# Minibinder edits against archaeal elongation factor 1-beta

The target was elongation factor 1-beta from a Candidatus Bathyarchaeota archaeon: MPAMRRSNYLAMRKMPRLRPTLQMSKVRLHRTIEKIQLTKVLVSIKIFPSDTTTDMNVLKDKVRKTLEGKASIYKYEEEPVAFGLVALIAHVLVPEEVQGRMDEVEDLLKQTDGVSEVQVMVSRRIA

The starting design was a 91-residue minibinder: SRRLRRRLLRYFERFLREILAGRKPAFELISASENVRVYELEDDGVTQRVVERKITLDDEPMYEYTLAYQVKGKARFLAMVLIPASLRRRQ

Modelled complex:
Amino acid sequence: MPAMRRSNYLAMRKMPRLRPTLQMSKVRLHRTIEKIQLTKVLVSIKIFPSDTTTDMNVLKDKVRKTLEGKASIYKYEEEPVAFGLVALIAHVLVPEEVQGRMDEVEDLLKQTDGVSEVQVMVSRRIA
Amino acid sequence: SRRLRRRLLRYFERFLREILAGRKPAFELISASENVRVYELEDDGVTQRVVERKITLDDEPMYEYTLAYQVKGKARFLAMVLIPASLRRRQ
């Protein structure tokens, strides 16, 4: 059974861009303003280290540096896996207006030394 | 090694087939809680664990299966799969 890891965030990635408001009725203008004000997507990303030698504070620092200028990290969680392996959950705010930013974030994290796998767990818009 | 990882992935694939079909996998259930089950298979000095987590992703119930192994006291993460709960046959 192939993994289904990417299906949910692909839907978020394809959200339509809003057009300028100059050609819109009062109702369409109101809806356009609401969509423009949705500038961030809250994403929870689970990061699996390769082995138990990965210091969680070192990994958090690498994640912070990797995402600097790309997304804002507002908190981390740690989740035990097995045999002393611990997954790092990064809760990040990703700018919606930058096309491809979600894919970029996931790819950069996958390329981080000491990381075996990355999975986007939750995505939602916030105001 | 590459040969070891390939063998363990074959065991993992078999585990997933059995679980999805509603059959008992060859792995032993060693721990169970409301949202987490841990299965174990020990073979030829290698201990594999599959951790099953019930989660929700964008309001869809999912199972997350994570494969890790330990040999000579050293543990490594090997694989993870997300499966919609709807694909798992009921028991």

The site on the target combined exposed strand residues, including hydrophobic Phe48, Val81, Leu85 and Met121 and charged Lys46 and Glu79, with two loops, one spanning Ser50 to Thr53 and the other carrying Phe83. The binder met this surface with strands 3, 4 and 5. All structures and binding effects here were model predictions, and experiments might show otherwise. Each candidate was made from, and compared with, the best design so far, called the parent.

## The surface around target Met121 and Lys46

The first candidate carried Leu57→Trp in binder strand 3, where the leucine had packed on target Met121. Predicted target engagement was comparable to the parent's, and the edit was not kept. The pose shifted and the tryptophan lay against target Met4 and Val122, apparently trading one contact surface for another.

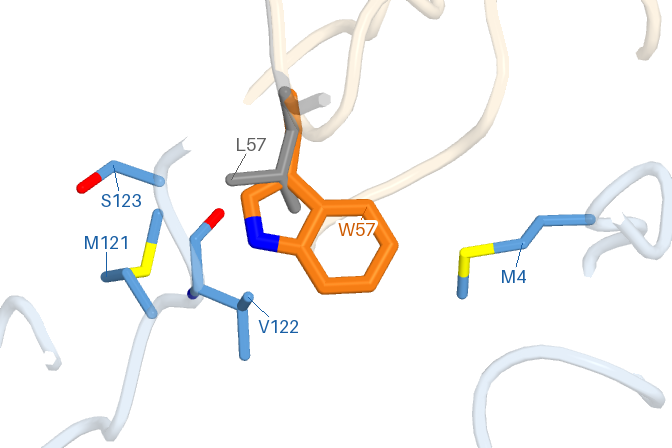
Leu57→Trp with target Met4, Met121 and Val122; in the close-ups the old side chain is gray, the new one orange and target residues blue. Throughout, dashed lines are the polar contacts of just the one model drawn; a bond that most other predictions lack is treated as absent in the text.

Leu57→Tyr placed a different aromatic group at the same Met121 contact. Binding was expected to stay level, so the parent stood. The tyrosine still met Met121, while binder Thr66 lost its contact with target Phe48. Extra bulk at this position seemed to offer little.

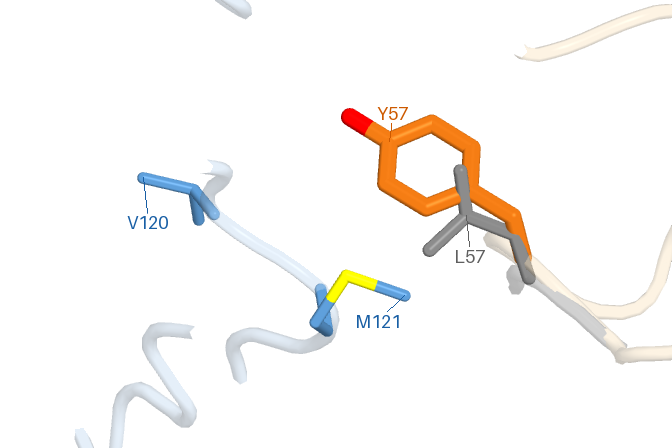
Leu57→Tyr with target Val120 and Met121.

Glu64→Ala, in strand 4, removed a carboxylate that formed a salt bridge with target Lys46 but also lay near the like charge of target Glu79. Here predicted binding held steady, and the edit was set aside. The pose moved, and the alanine made no lasting contact. The glutamate's attraction and repulsion may have roughly cancelled.

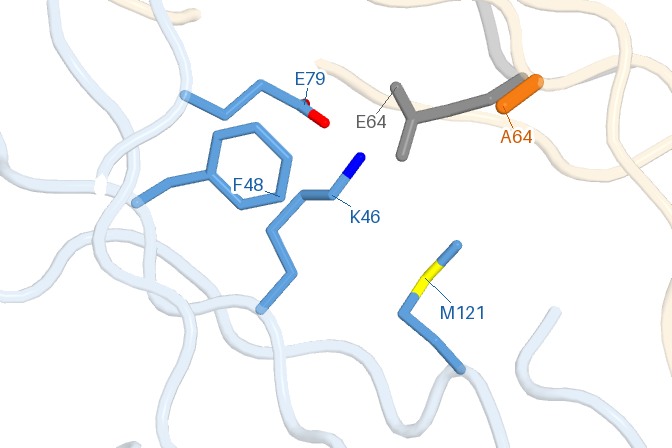
Glu64→Ala with target Lys46, Phe48, Glu79 and Met121.

Glu64→Ile put a branched hydrophobic side chain beside that same pair of charges. For predicted binding, it was strongly detrimental. The model could not place the binder with confidence. Since alanine had been tolerated, isoleucine's shape was a likelier cause than the lost salt bridge.

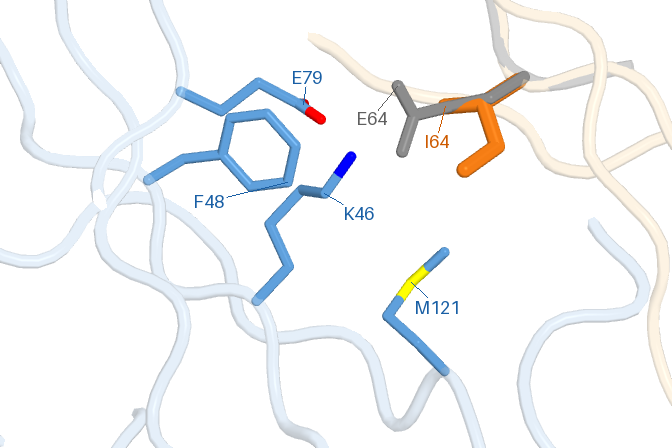
Glu64→Ile, laid onto the parent's pose, with target Lys46, Phe48, Glu79 and Met121.

## Target Glu79 to Phe83 and the adjoining strands

Arg49→Tyr/Arg53→Gln replaced two arginines in strand 3. Arg49 had rested on target Ala82 and Phe83. Arg53 had packed against and formed a salt bridge with target Glu79, and hydrogen-bonded to the backbone of target Pro80, despite the nearby positive charge of Lys46. Predicted engagement fell far below the parent's. No reliable pose emerged. Loss of the salt bridge was a plausible cause, but the two edits could not be separated.

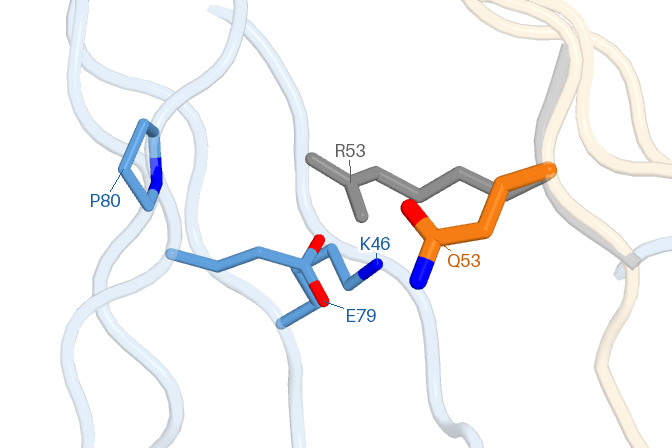
Arg53→Gln, laid onto the parent's pose, with target Lys46, Glu79 and Pro80.

Leu57→Ile/Gln70→Lys altered the binder's contacts with target Met121 and, from strand 4, target Phe83. Binding was expected to remain about the same, and neither edit was retained. Both new residues kept their predecessors' partners, suggesting that these contacts tolerated similar side chains.

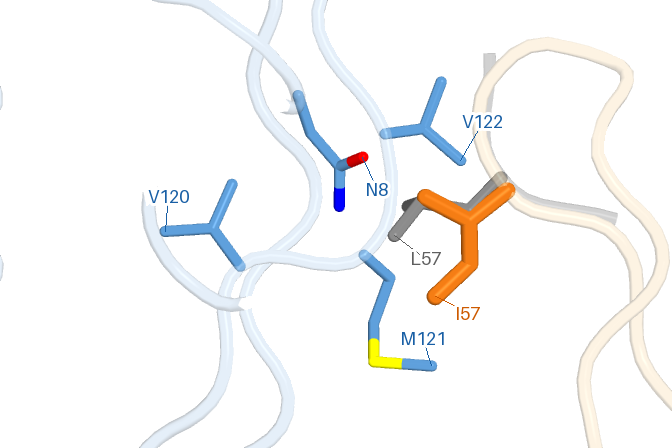
Leu57→Ile with target Val120, Met121 and Val122.

Arg53→Tyr changed only the arginine that engaged target Glu79 and Pro80. This edit lowered predicted binding and left the pose uncertain. Tyrosine can donate a hydrogen bond but has no positive charge to pair with Glu79, which probably mattered.

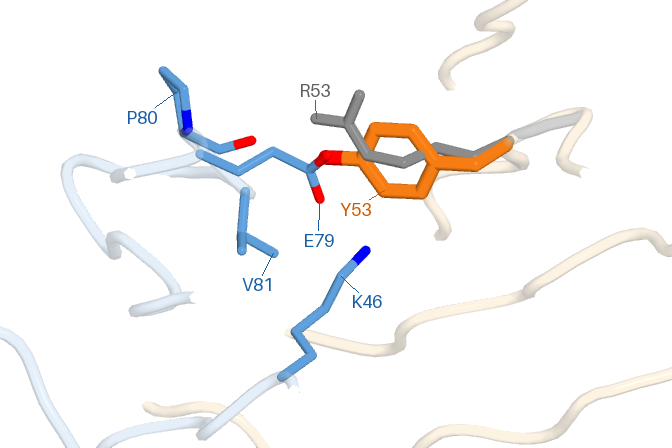
Arg53→Tyr, laid onto the parent's pose, with target Lys46, Glu79, Pro80 and Val81.

Glu64→Met again replaced the glutamate near target Lys46 and Glu79. In terms of predicted binding it was beneficial, and this candidate became the parent. The methionine packed on target Gln119 and Met121. Its long, flexible chain presumably reached a surface that alanine was too short to touch and that isoleucine, branched near the backbone, fitted poorly.

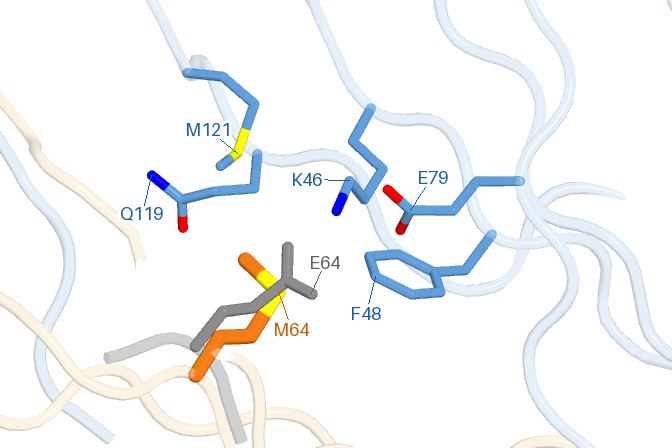
Glu64→Met with target Lys46, Phe48, Glu79, Gln119 and Met121.

Leu82→Tyr enlarged a strand 5 residue that lay against target Gln119. Modelled engagement was sharply reduced. The complex had no dependable pose, perhaps because the rigid ring could not fit where leucine had.

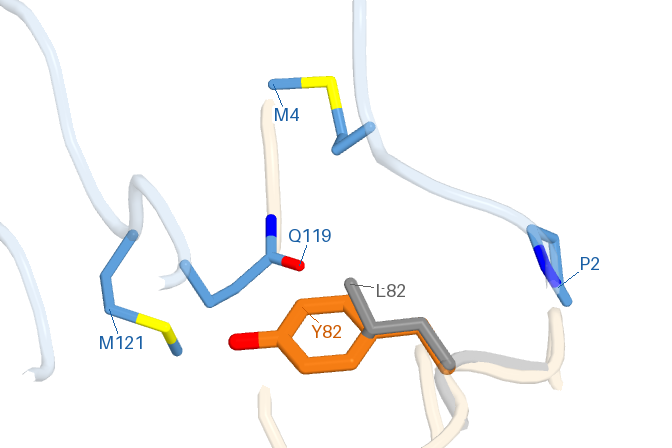
Leu82→Tyr, laid onto the parent's pose, with target Gln119 and Met121.

Arg49→Ala shortened the side chain resting on target Ala82 and Phe83. Binding was expected to increase, and the edit was carried forward. The alanine still touched Phe83, and binder Ala75 gained a backbone-to-backbone hydrogen bond with target Thr52. Binder Ala68 lost its packing on Phe83, as did binder Leu82 on Gln119. Removing a bulky charged group may have let the binder settle closer to the Thr52 loop.

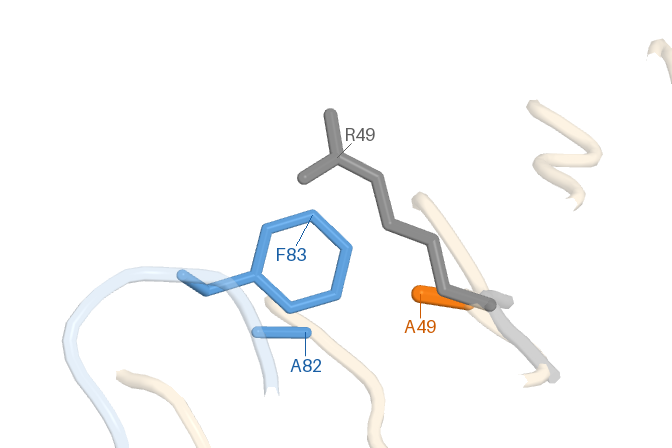
Arg49→Ala with target Ala82 and Phe83.

## Target Phe48, Gln119 and the Ser50 loop

Lys74→Arg/Leu78→Ala changed two strand 5 residues. The lysine had only grazed target Thr53, and the leucine had no persistent target contact. Together the edits raised predicted binding, and both entered the parent. Arg74 formed a salt bridge with target Asp51 and packed on Thr53, while Ala78 stayed out of contact. Binder Ala75 added another hydrogen bond to target Thr52, and binder Leu82 returned to Gln119. Arginine's broad guanidinium group suits an acidic loop, although neither edit was tested alone.

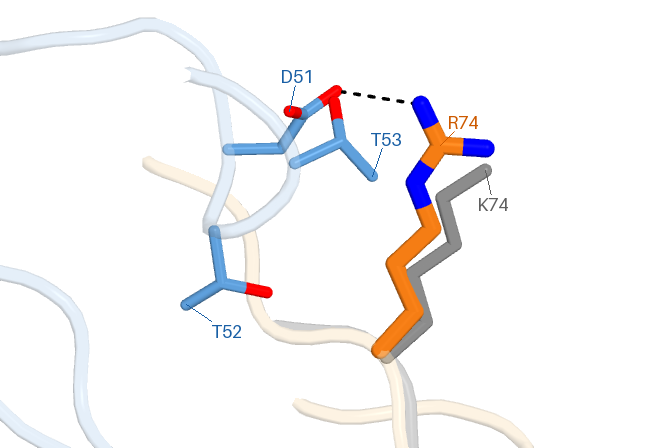
Lys74→Arg with target Asp51, Thr52 and Thr53.

Gln48→Ile/Met80→Leu replaced a strand 3 glutamine that brushed target Phe83 and a strand 5 methionine that spanned target Phe48 and Gln119. For predicted binding, the pair was detrimental. Ile48 remained peripheral, and Leu80 kept Phe48 but lost Gln119. Leucine's shorter reach was a possible explanation, though the isoleucine could also have contributed.

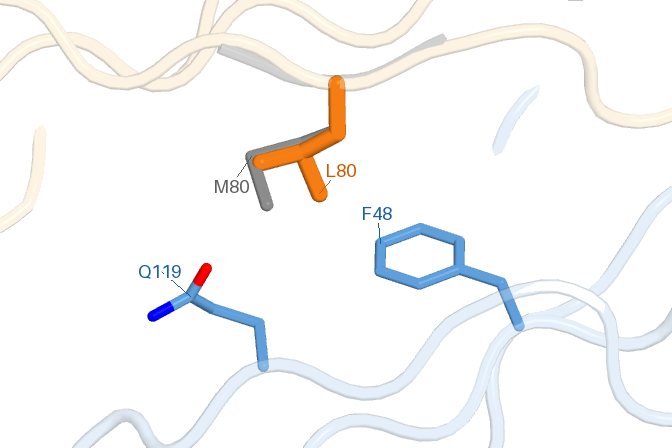
Met80→Leu with target Phe48 and Gln119.

Met80→Leu/Leu82→Tyr altered two binder residues that packed on target Gln119, the first also on Phe48. Predicted engagement dropped far below that of the parent, and the binder's placement became uncertain. The tyrosine alone had produced a similar result, so the leucine's share was unclear.

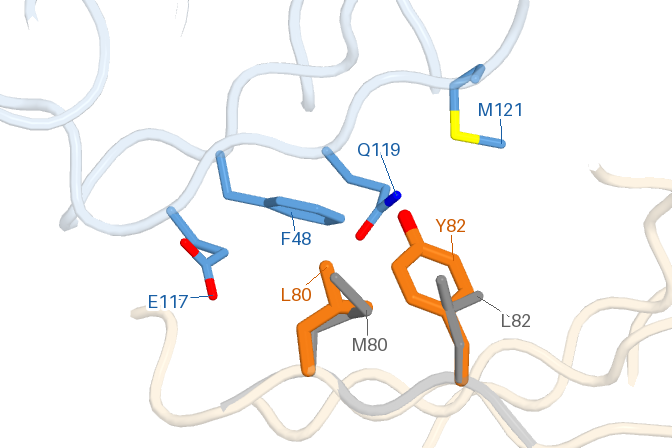
Met80→Leu/Leu82→Tyr, laid onto the parent's pose, with target Phe48, Glu117, Gln119 and Met121.

Met64→Glu/Phe77→Leu restored the original glutamate and removed an aromatic ring from strand 5. In this parent, Met64 touched target Lys46, Gln119 and Met121. Phe77 contacted target Phe48, Ser50, Ser116 and Glu117, and shared a backbone hydrogen bond with Ser50. Binding was expected to decrease greatly. In a shifted pose, Glu64 regained its salt bridge with Lys46 and its unfavorable neighbor Glu79. Leu77 kept only Phe48 and Glu117, and binder Thr66 left target Val81. Both edits probably cost useful packing.

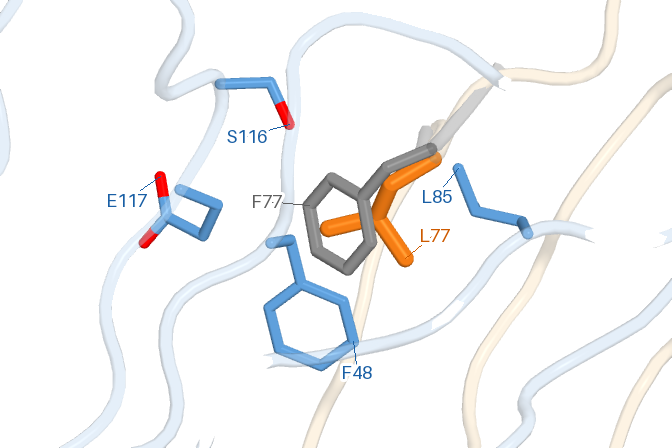
Phe77→Leu with target Phe48, Leu85, Ser116 and Glu117.

Leu82→Tyr was then tested alone in the current parent, where the leucine still met target Gln119. Here it lowered predicted binding steeply. The tyrosine reached Gln119, but the pose changed. Binder Ala68 regained target Phe83, whereas binder Ala75, Arg76 and Phe77 lost, respectively, a hydrogen bond to target Thr52, packing on Asp51 and the backbone bond with Ser50. Accommodating the ring appeared to loosen strand 5 from that loop.

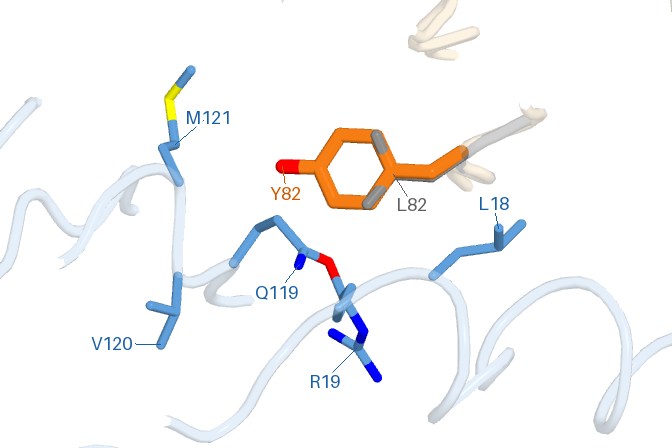
Leu82→Tyr with target Gln119, Val120 and Met121.

Gln70→Lys/Phe77→Leu changed the glutamine on target Phe83 and the phenylalanine seated among target Phe48, Ser50, Ser116 and Glu117. The predicted effect on binding was strongly detrimental. Lys70 kept Phe83, but Leu77 again lost Ser116 and both interactions with Ser50, and binder Val51 and Thr66 came away from target Val81. Because Lys70 had been tolerated in an earlier pair, the missing ring was the likelier cause.

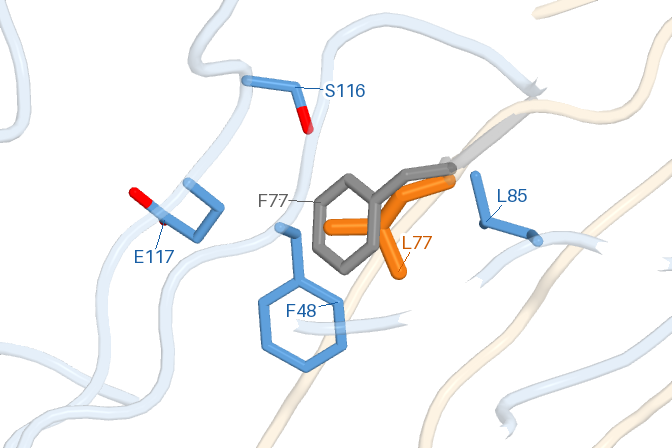
Phe77→Leu with target Phe48, Leu85, Ser116 and Glu117.

Phe77→Lys/Met80→Leu replaced the two strand 5 side chains that packed on target Phe48. Modelled engagement was greatly reduced, and no pose could be assigned confidently. Lysine would bring a charge to a surface previously covered by an aromatic ring, a plausible penalty, though it was not separated from the effect of Leu80.

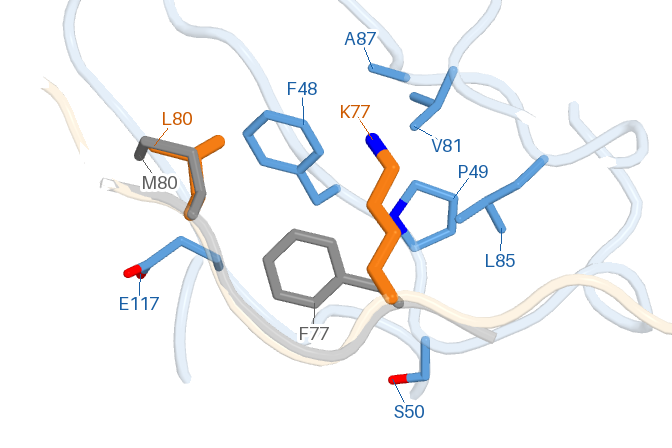
Phe77→Lys/Met80→Leu, laid onto the parent's pose, with target Phe48, Ser50, Val81, Leu85 and Glu117.

## The patch around target Phe83

Asp58→Gly/Ala68→Val changed a loop residue with no stable target contact and a strand 4 alanine that only skimmed target Val81, Ala82, Phe83 and Leu85. Binding was expected to increase over the parent, and both edits were kept. Val68 packed on Ala82, Phe83 and Leu85, while Gly58 remained out of contact. Valine's additional methyl groups probably filled a small hydrophobic gap, although an indirect effect of the glycine could not be excluded.

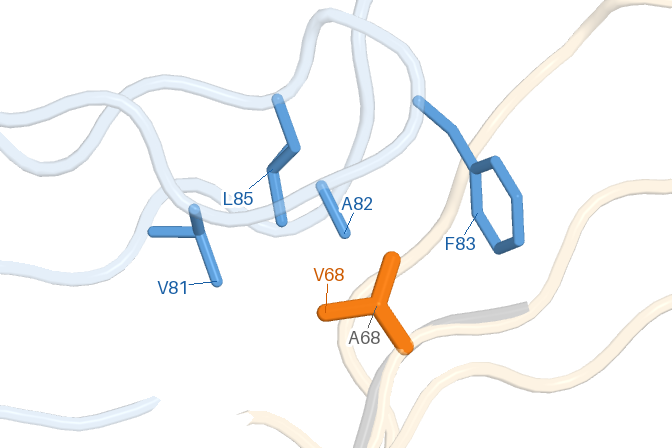
Ala68→Val with target Val81, Ala82, Phe83 and Leu85.

## The resulting interface

The best design carried Arg49→Ala/Asp58→Gly/Glu64→Met/Ala68→Val/Lys74→Arg/Leu78→Ala. Its interface was modelled with confidence, and its predicted binding was far better than that of the starting design.

Its sequence was: SRRLRRRLLRYFERFLREILAGRKPAFELISASENVRVYELEDDGVTQAVVERKITLGDEPMYMYTLVYQVKGRARFAAMVLIPASLRRRQ

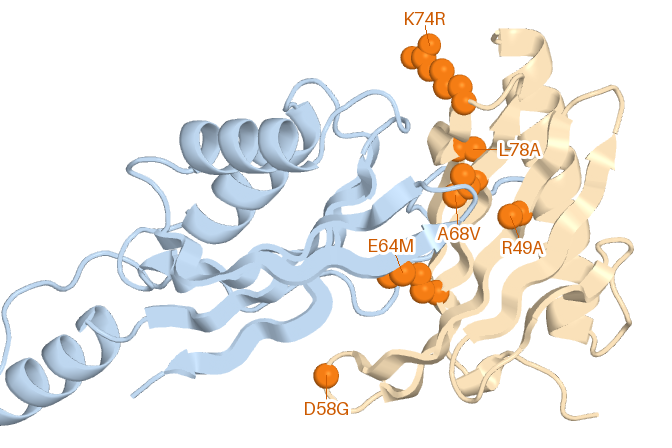
The whole final complex, with the target pale blue, the binder pale orange and side chains that differ from the start as orange spheres.

Against this target, the predictions favored closely fitted hydrophobic packing. Binder position 64 did best with a long, flexible methionine reaching target Gln119 and Met121. The Phe83 patch suited compact residues: alanine at binder position 49 and, on the evidence of a paired edit, valine at 68. Target Phe48 and its neighbors appeared to need the ring of binder Phe77 and the reach of Met80, though these too were changed only in pairs.

The favored polar contacts were binder Arg53 with target Glu79, probably binder Arg74 with target Asp51, and backbone hydrogen bonds from strand 5 to target Ser50 and Thr52. The salt bridge to target Lys46 was dispensable, and binder position 57 accepted several hydrophobic or aromatic residues without gain. The predictions argued against isoleucine at binder position 64, tyrosine in place of Leu82, and replacement of Arg53, Phe77 or Met80 with the residues tried.